Antibody Fv design against EspC

The target is EspC, an excreted virulence factor associated with type VII (ESX) secretion; the sequence used may be a single domain of it. The site is a mostly helical surface with adjoining loops, mixing charged, aromatic and aliphatic side chains. All structures and effects on binding here are computed, and none has been tested experimentally.

Target sequence: MLEEKLDTLSQMMAQHMARPFPPGFRGLNIEDEDMVMLDADAYGWATRVLKGPLSAQYRSGLAQLTLACERVLPAIDDQYAAQYYEHVHDMVVLAAEIESLREK

Starting Fv: VH: QVHLVQSGAEVKKPGASVKVSCKASGYSSPIYYIHWVRQAPGQRLEWMGWILPYRGYERYSQKFQDRVTITRDTSASTAYMELSSLRSEDTAVYYCALGENDDFNIPIEIWGQGTMVTVSS VL: DIVMTQSPDSLAVSLGERATINCKSSQNTLDKNNYYHASAWYQQKPGQPPKLLFYWASNRASGVPDRFSGSGSGTDFTLTISSLQAEDVAVYYCHQSNYYTSTFGGGTKVEIK

Modelled complex:
């Protein structure tokens, strides 16, 4: 169960890396989020989760990233960019699910 | 083990440009920041900017933004810092540096050896 | 940009005595995504690059002796050397980052009295 979710997260991250960053989104802020930094934060946090359990102080960071993704998604008009950041959101949600299982 | 190796010392005249290289090795994550920090003789550390090679994104200090350009060559695992319109007060040691964590809010931990740039007429 | 005010500029302390260095940032140092103070302390000896002592206010870097302690929150941070040794003579810098930029304090030169 946990190992399957880790494998899925790893596959999602590889798929994400294969996709070009959305044109016009470098330097763009949506709902007070820098769209490059949100992407890099999400990927970095997912990388840490693949390496092992987060300490308790780090877990609230995942929750904040999830909320940030939920704020920006409705405001993205471009179809490609919307799909790109939906995948980002899905990675963060899966990373949070993994960490929830590690607490139990 | 992460290592940063910088290009050698440079002597420049006022008005010229200098481009310092920083080759990174021993890391596996695409999420890392290469910072550039300089220090004039006997003076404080000054942060100049960073580059995130991940999506080709960079930020500059307000002091240097009009004269500094930070770039990368991903095929060579190398970052570059170019400072233009050199003045004598730009004489300093120029460092590149990064943190080991995959979170881009980590502190600067690993430093290159430094590159002395001397600007004299 | 964050402004870092470090005090004192220089400090002369007898061997075995306590050295205290203070740093104040112009902005709250909490990391937006991680809920820690994105602050650090560095030690620099002549001819060497800086060495990390503490990150996230109070987390000790590897190999840093127990006599060093880092503390603080919000905008105020402190580096303490409980019993100064000869090898602790150096310039100490506080460092802050926000989400986008980074800043060093002006430095504190620590000398033996």

H: and L: mark the binder's heavy and light chains, each numbered sequentially; unprefixed residues belong to the target. Each variant is built on and compared with the incumbent, the best design so far.

The first replacement is L:tryptophan 56 to phenylalanine, in CDR-L2, where the indole packs against Tyr58. It is predicted to give a poorer binder and is dropped. The smaller ring hardly reaches Tyr58, and L:Tyr35 loses a hydrogen bond to Gln64; either may contribute.

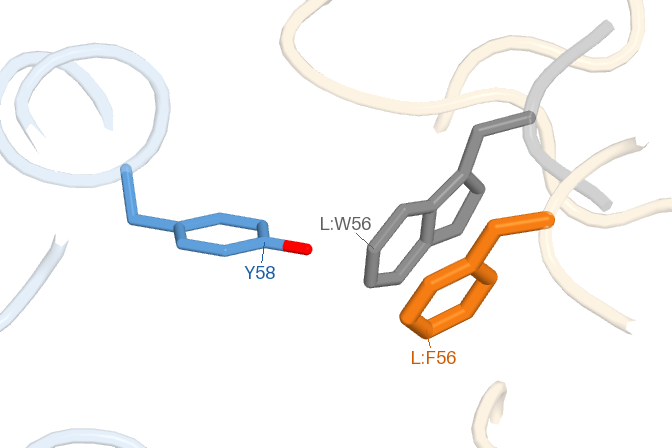
L:Tryptophan 56 to phenylalanine beside Tyr58, with the old side chain gray, the new one orange and the target blue. Here and below, any dashes link polar atoms that lie close in one sampled model; the text follows the consensus of the predictions, so the two can differ.

L:Tyrosine 99 to aspartate, in CDR-L3, removes a ring that lies against Met37 and hydrogen-bonds to Asp41. The modeled complex is about as stable, so the incumbent stays. The aspartate finds no lasting partner, but new CDR-H3 contacts with Gly44 and Trp45 may compensate.

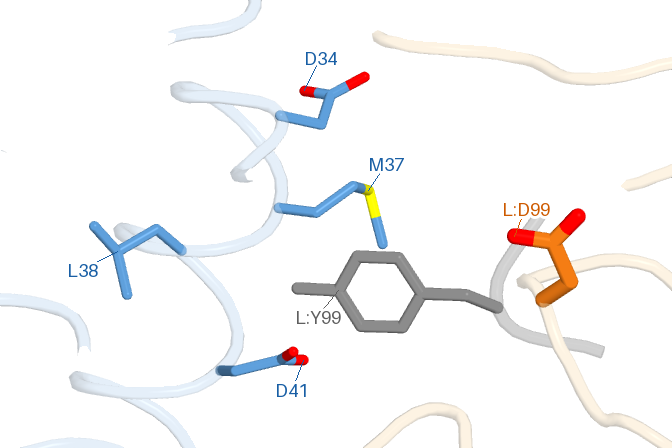
L:Tyrosine 99 to aspartate, with Asp34, Met37 and Asp41.

H:Aspartate 103 to asparagine changes a CDR-H3 residue that only grazes Trp45. This variant is expected to bind better and becomes the incumbent. The asparagine packs against Trp45 and hydrogen-bonds to the Gly61 backbone. A neutral amide probably costs less to bury than a carboxylate.

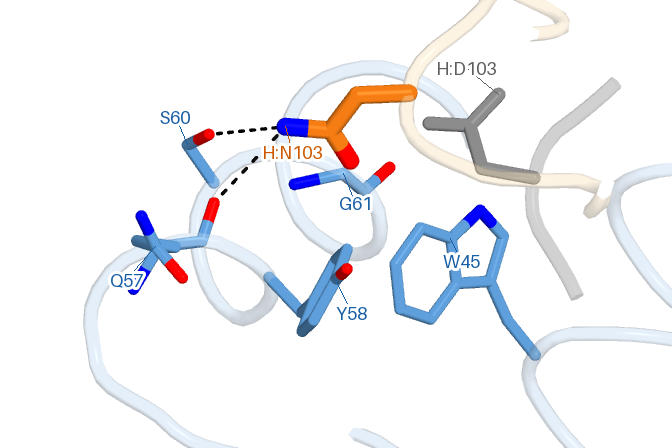
H:Aspartate 103 to asparagine near Trp45 and Gly61, with the old binder laid onto the new pose.

H:Arginine 55 to serine alters CDR-H2. The arginine forms a salt bridge with Asp39, rests on Phe21 and hydrogen-bonds to Tyr84 and the backbones of His16 and Arg19. Predicted affinity is far lower, and the variant is set aside. Serine just brushes Arg26 and Val36, and the pose shifts. It is likely too short to span this site.

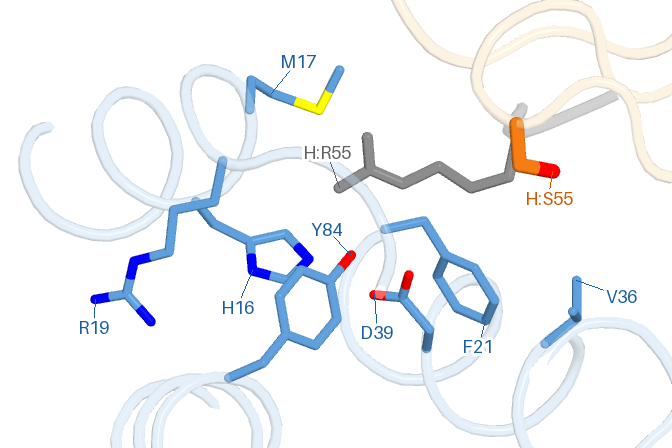
H:Arginine 55 to serine, with Phe21, Asp39 and Tyr84.

H:Tyrosine 57 to isoleucine, in the same loop, removes a ring covering Arg26, Gly27, Asp34, Val36 and Met37, and a hydrogen bond to Asp34. Computed binding is worse than the incumbent's, so tyrosine stays. Isoleucine keeps only Val36, suggesting that this patch needs a broad side chain with a polar tip.

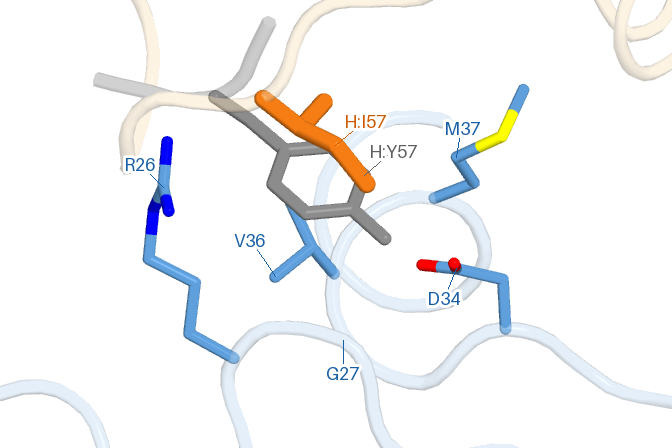
H:Tyrosine 57 to isoleucine, with Asp34, Val36 and Met37.

The next variant pairs H:serine 28 to arginine, in CDR-H1, with L:tryptophan 56 to arginine. The serine hydrogen-bonds to Lys51, and the tryptophan lies against Tyr58. Predicted binding rises, and both are carried forward. The arginines only skim Lys51 and Gln57, respectively, but H:Pro30 gains Thr47, and H:Asn101 gains Trp45 and a hydrogen bond to Asp41. The benefit may be indirect and cannot be assigned to either replacement.

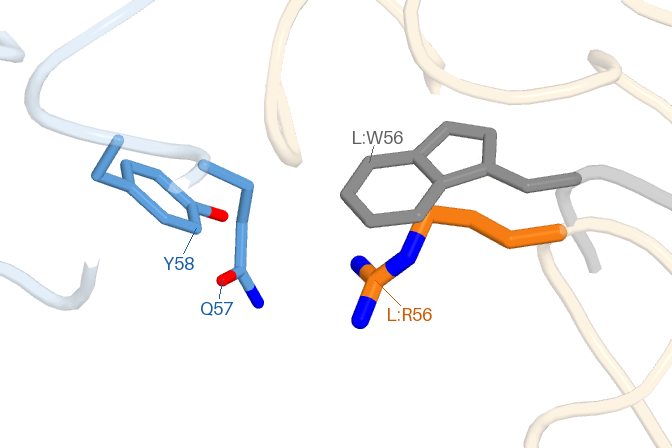
L:Tryptophan 56 to arginine, with Gln57 and Tyr58.

H:Isoleucine 31 to threonine changes a CDR-H1 residue nestled against Ala40, Tyr43 and Gly44. It is predicted to give a much poorer binder and is dropped. Threonine loses Ala40, and CDR-H3 loses packing on Trp45 and Gly61. This helical face probably prefers the larger, fully nonpolar side chain.

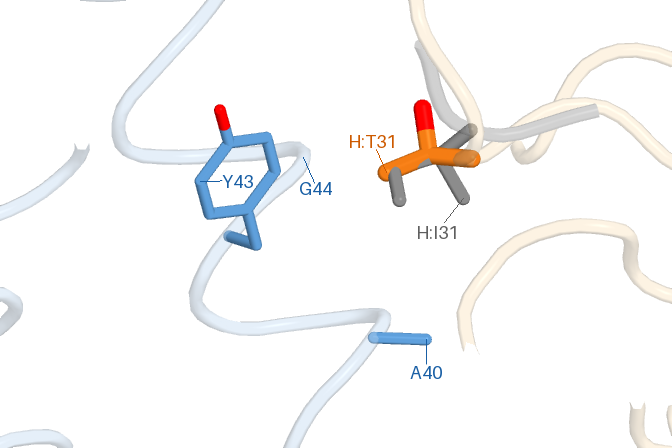
H:Isoleucine 31 to threonine, with Ala40, Tyr43 and Gly44.

H:Asparagine 103 to aspartate restores the starting residue at a position now packing against Gln57 and Tyr58. The modeled complex is destabilized, so asparagine stays. The aspartate makes only glancing contact with Arg48 and Tyr58, again suggesting that a carboxylate settles poorly here.

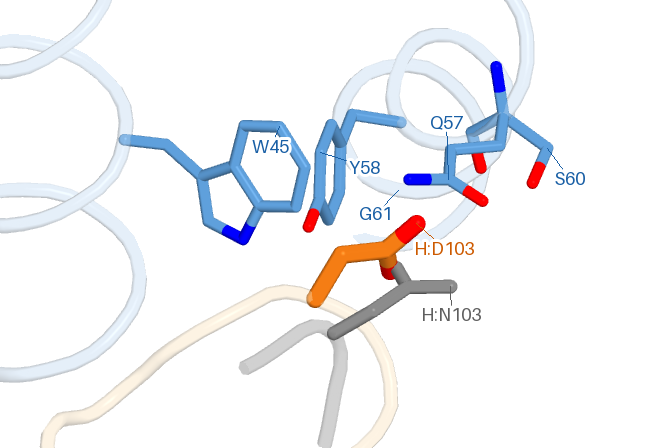
H:Asparagine 103 to aspartate, with Trp45, Gln57 and Tyr58.

Next door, H:aspartate 102 to asparagine neutralizes a residue that hydrogen-bonds to Tyr58. This variant is expected to bind less well and is not kept. The asparagine scarcely meets Asp41, and H:Asn101 loses a backbone hydrogen bond to Arg48. With Arg48 and Lys51 nearby, the negative charge plausibly helps position the loop.

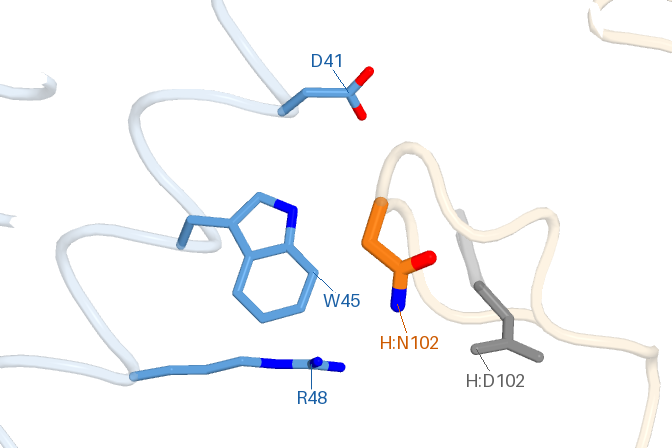
H:Aspartate 102 to asparagine near Asp41, Trp45 and Arg48, with the old binder laid onto the new pose.

L:Tyrosine 100 to leucine replaces a CDR-L3 ring resting on Asp34 and Met37. Affinity appears lower in the model, and the incumbent stands. Leucine loses Met37 and hardly reaches Asp34; a purely nonpolar group may be a poor neighbor for that carboxylate.

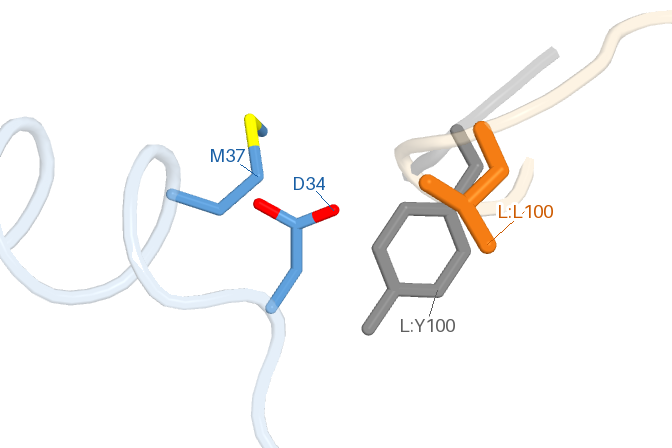
L:Tyrosine 100 to leucine, with Asp34 and Met37.

H:Arginine 55 to tyrosine exchanges the residue that bridges to Asp39, lies on Phe21 and hydrogen-bonds to His16, Arg19 and Tyr84. Computed binding is better, making this the incumbent. The pose shifts, and the tyrosine packs against Phe21, Val36, Asp39 and Ala40, hydrogen-bonding to Asp39 and the Ala40 backbone. H:Pro30 and H:Ile31 gain Met17 while giving up other packing. Taken with the serine result, this suggests that the site needs bulk and a hydrogen-bond donor more than a positive charge.

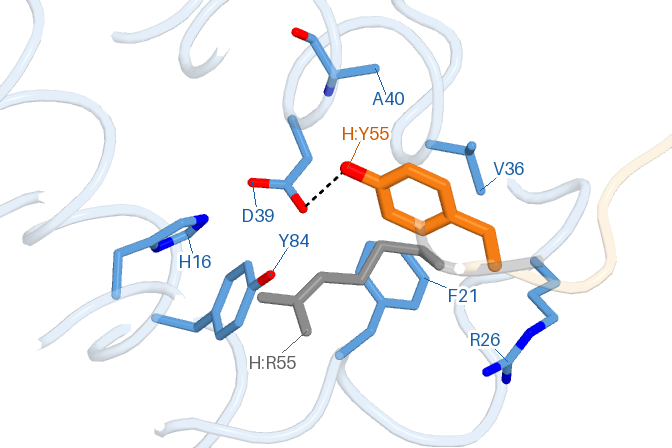
H:Arginine 55 to tyrosine, with Phe21, Val36, Asp39 and Ala40.

H:Asparagine 103 to serine shortens a residue that now packs against Asp41 and Trp45. Predicted binding stays level, and asparagine is retained. Serine keeps only a faint contact with Asp41, so neutrality may matter more here than packing.

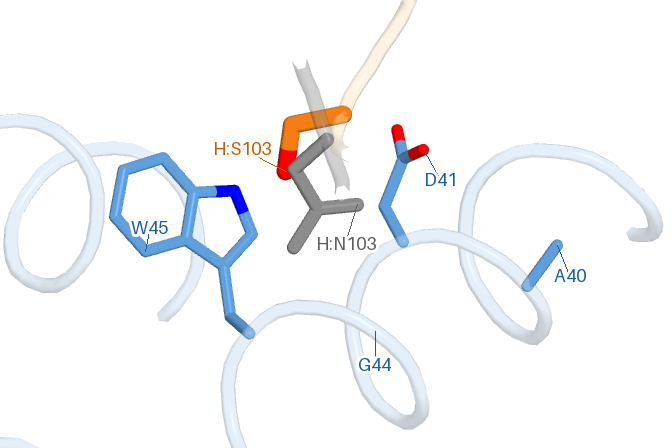
H:Asparagine 103 to serine, with Asp41 and Trp45.

H:Tyrosine 54 to tryptophan comes together with L:tyrosine 99 to arginine. The former tyrosine, in CDR-H2, touches Met17; the latter touches Met37 and hydrogen-bonds to Asp41. The pair is predicted to leave binding essentially unchanged and is not adopted. Tryptophan keeps Met17, while arginine keeps Met37 and forms a salt bridge with Asp41, so each seems to reproduce the old role.

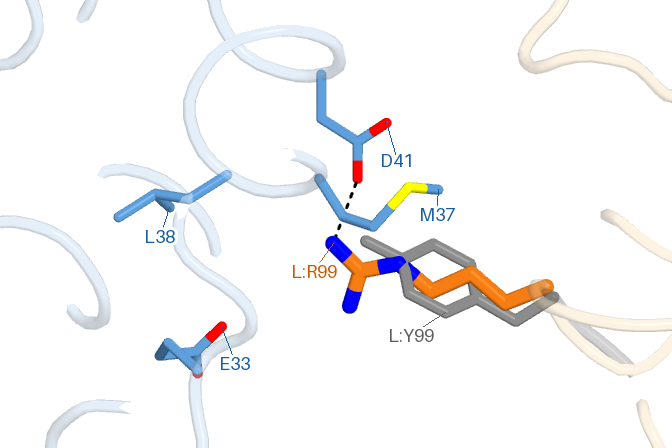
L:Tyrosine 99 to arginine, with Met37 and Asp41.

Another variant combines L:tyrosine 36 to serine, in CDR-L1, with L:tyrosine 100 to glutamine. The first ring packs against Tyr58; the second lies on Met37 and hydrogen-bonds to Asp34. The modeled complex is about as stable, and the incumbent stays. Serine grazes Gln57 and glutamine holds no consistent contact, though H:Tyr33 picks up Met37 and H:Phe104 picks up Asp41. The contacts do not clearly explain why this pair is tolerated when leucine at L:100 is not.

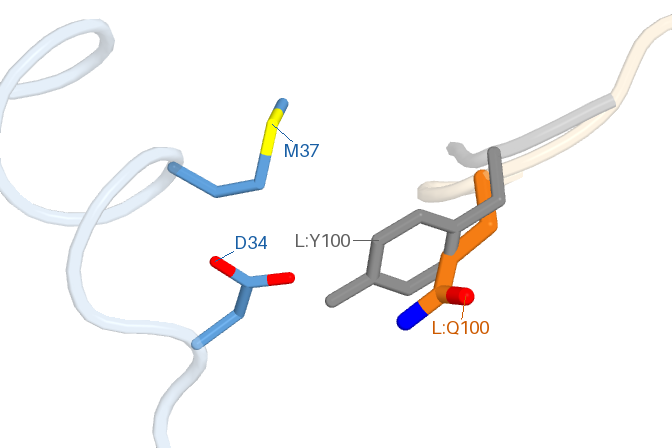
L:Tyrosine 100 to glutamine, with Asp34 and Met37.

L:Tyrosine 36 to phenylalanine takes the hydroxyl off the ring beside Tyr58. This variant is expected to bind about as well and is not carried forward. Phenylalanine packs against Gln57 and Tyr58, so the hydroxyl seems dispensable.

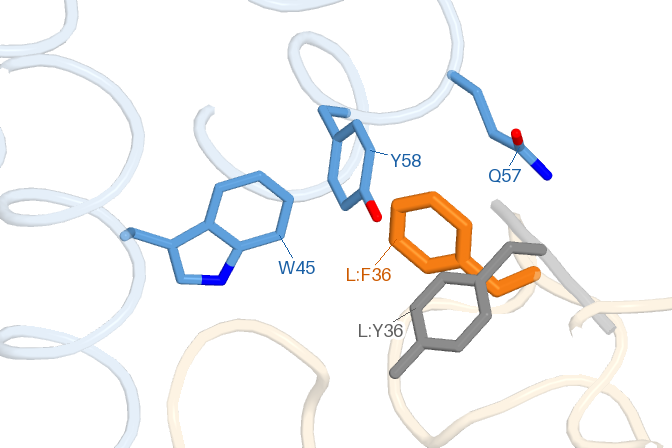
L:Tyrosine 36 to phenylalanine, with Gln57 and Tyr58.

H:Serine 29 to alanine, in CDR-H1, accompanies L:tyrosine 99 to phenylalanine. The serine brushes Tyr43, and the tyrosine engages Met37 and Asp41. Predicted affinity remains about where it was, and neither is kept. Both new residues lack stable contacts and L:Tyr100 loses Asp34, but H:Tyr33 and H:Leu52 now meet Met37, perhaps making up the difference.

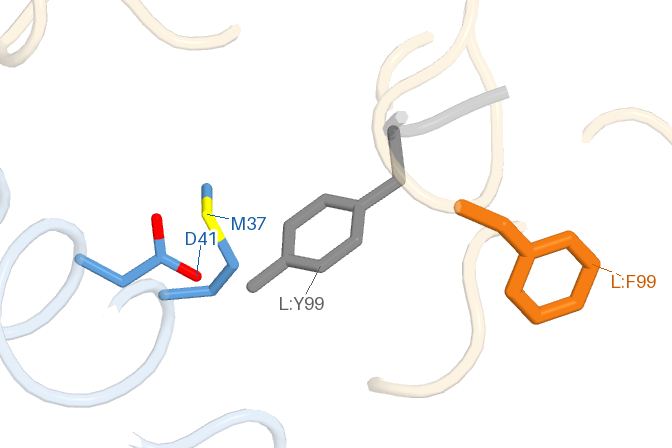
L:Tyrosine 99 to phenylalanine, with Met37 and Asp41.

The best design carries H:serine 28 to arginine, H:arginine 55 to tyrosine, H:aspartate 103 to asparagine and L:tryptophan 56 to arginine. It is predicted to bind far better than the starting Fv, with a confidently modeled interface.

Final Fv: VH: QVHLVQSGAEVKKPGASVKVSCKASGYRSPIYYIHWVRQAPGQRLEWMGWILPYYGYERYSQKFQDRVTITRDTSASTAYMELSSLRSEDTAVYYCALGENDNFNIPIEIWGQGTMVTVSS VL: DIVMTQSPDSLAVSLGERATINCKSSQNTLDKNNYYHASAWYQQKPGQPPKLLFYRASNRASGVPDRFSGSGSGTDFTLTISSLQAEDVAVYYCHQSNYYTSTFGGGTKVEIK

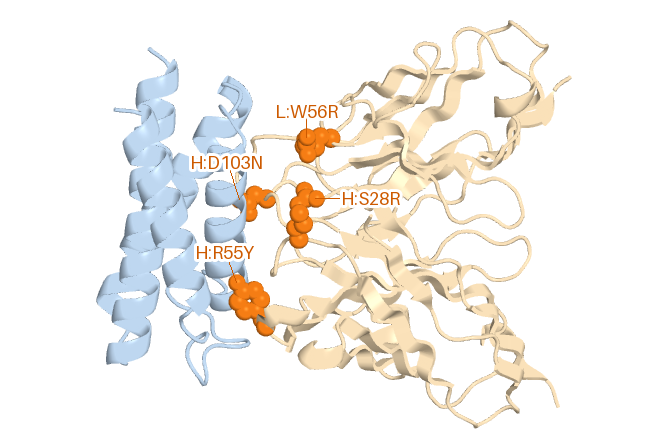
The final complex, with the target pale blue, the binder pale orange and side chains that differ from the start as orange spheres.

Against this target, the predictions favor an interface carried mainly by the heavy chain. They favor a large hydrogen-bond donor at H:55, with tyrosine the best tried, between Phe21, Val36 and Asp39; tyrosine at H:57 over Asp34 and Met37; and nonpolar isoleucine at H:31 against Met17 and Tyr43. In CDR-H3 they favor an acid at H:102, which pairs with Lys51 in the final model, next to a neutral polar residue at H:103 by Asp41 and Trp45. The arginines at H:28 and L:56 are supported only as a pair, while L:36 and L:99 appear permissive.

The models disfavor shrinking H:31, H:55 or H:57, neutralizing H:102, placing aspartate at H:103, and introducing phenylalanine at L:56 or leucine at L:100.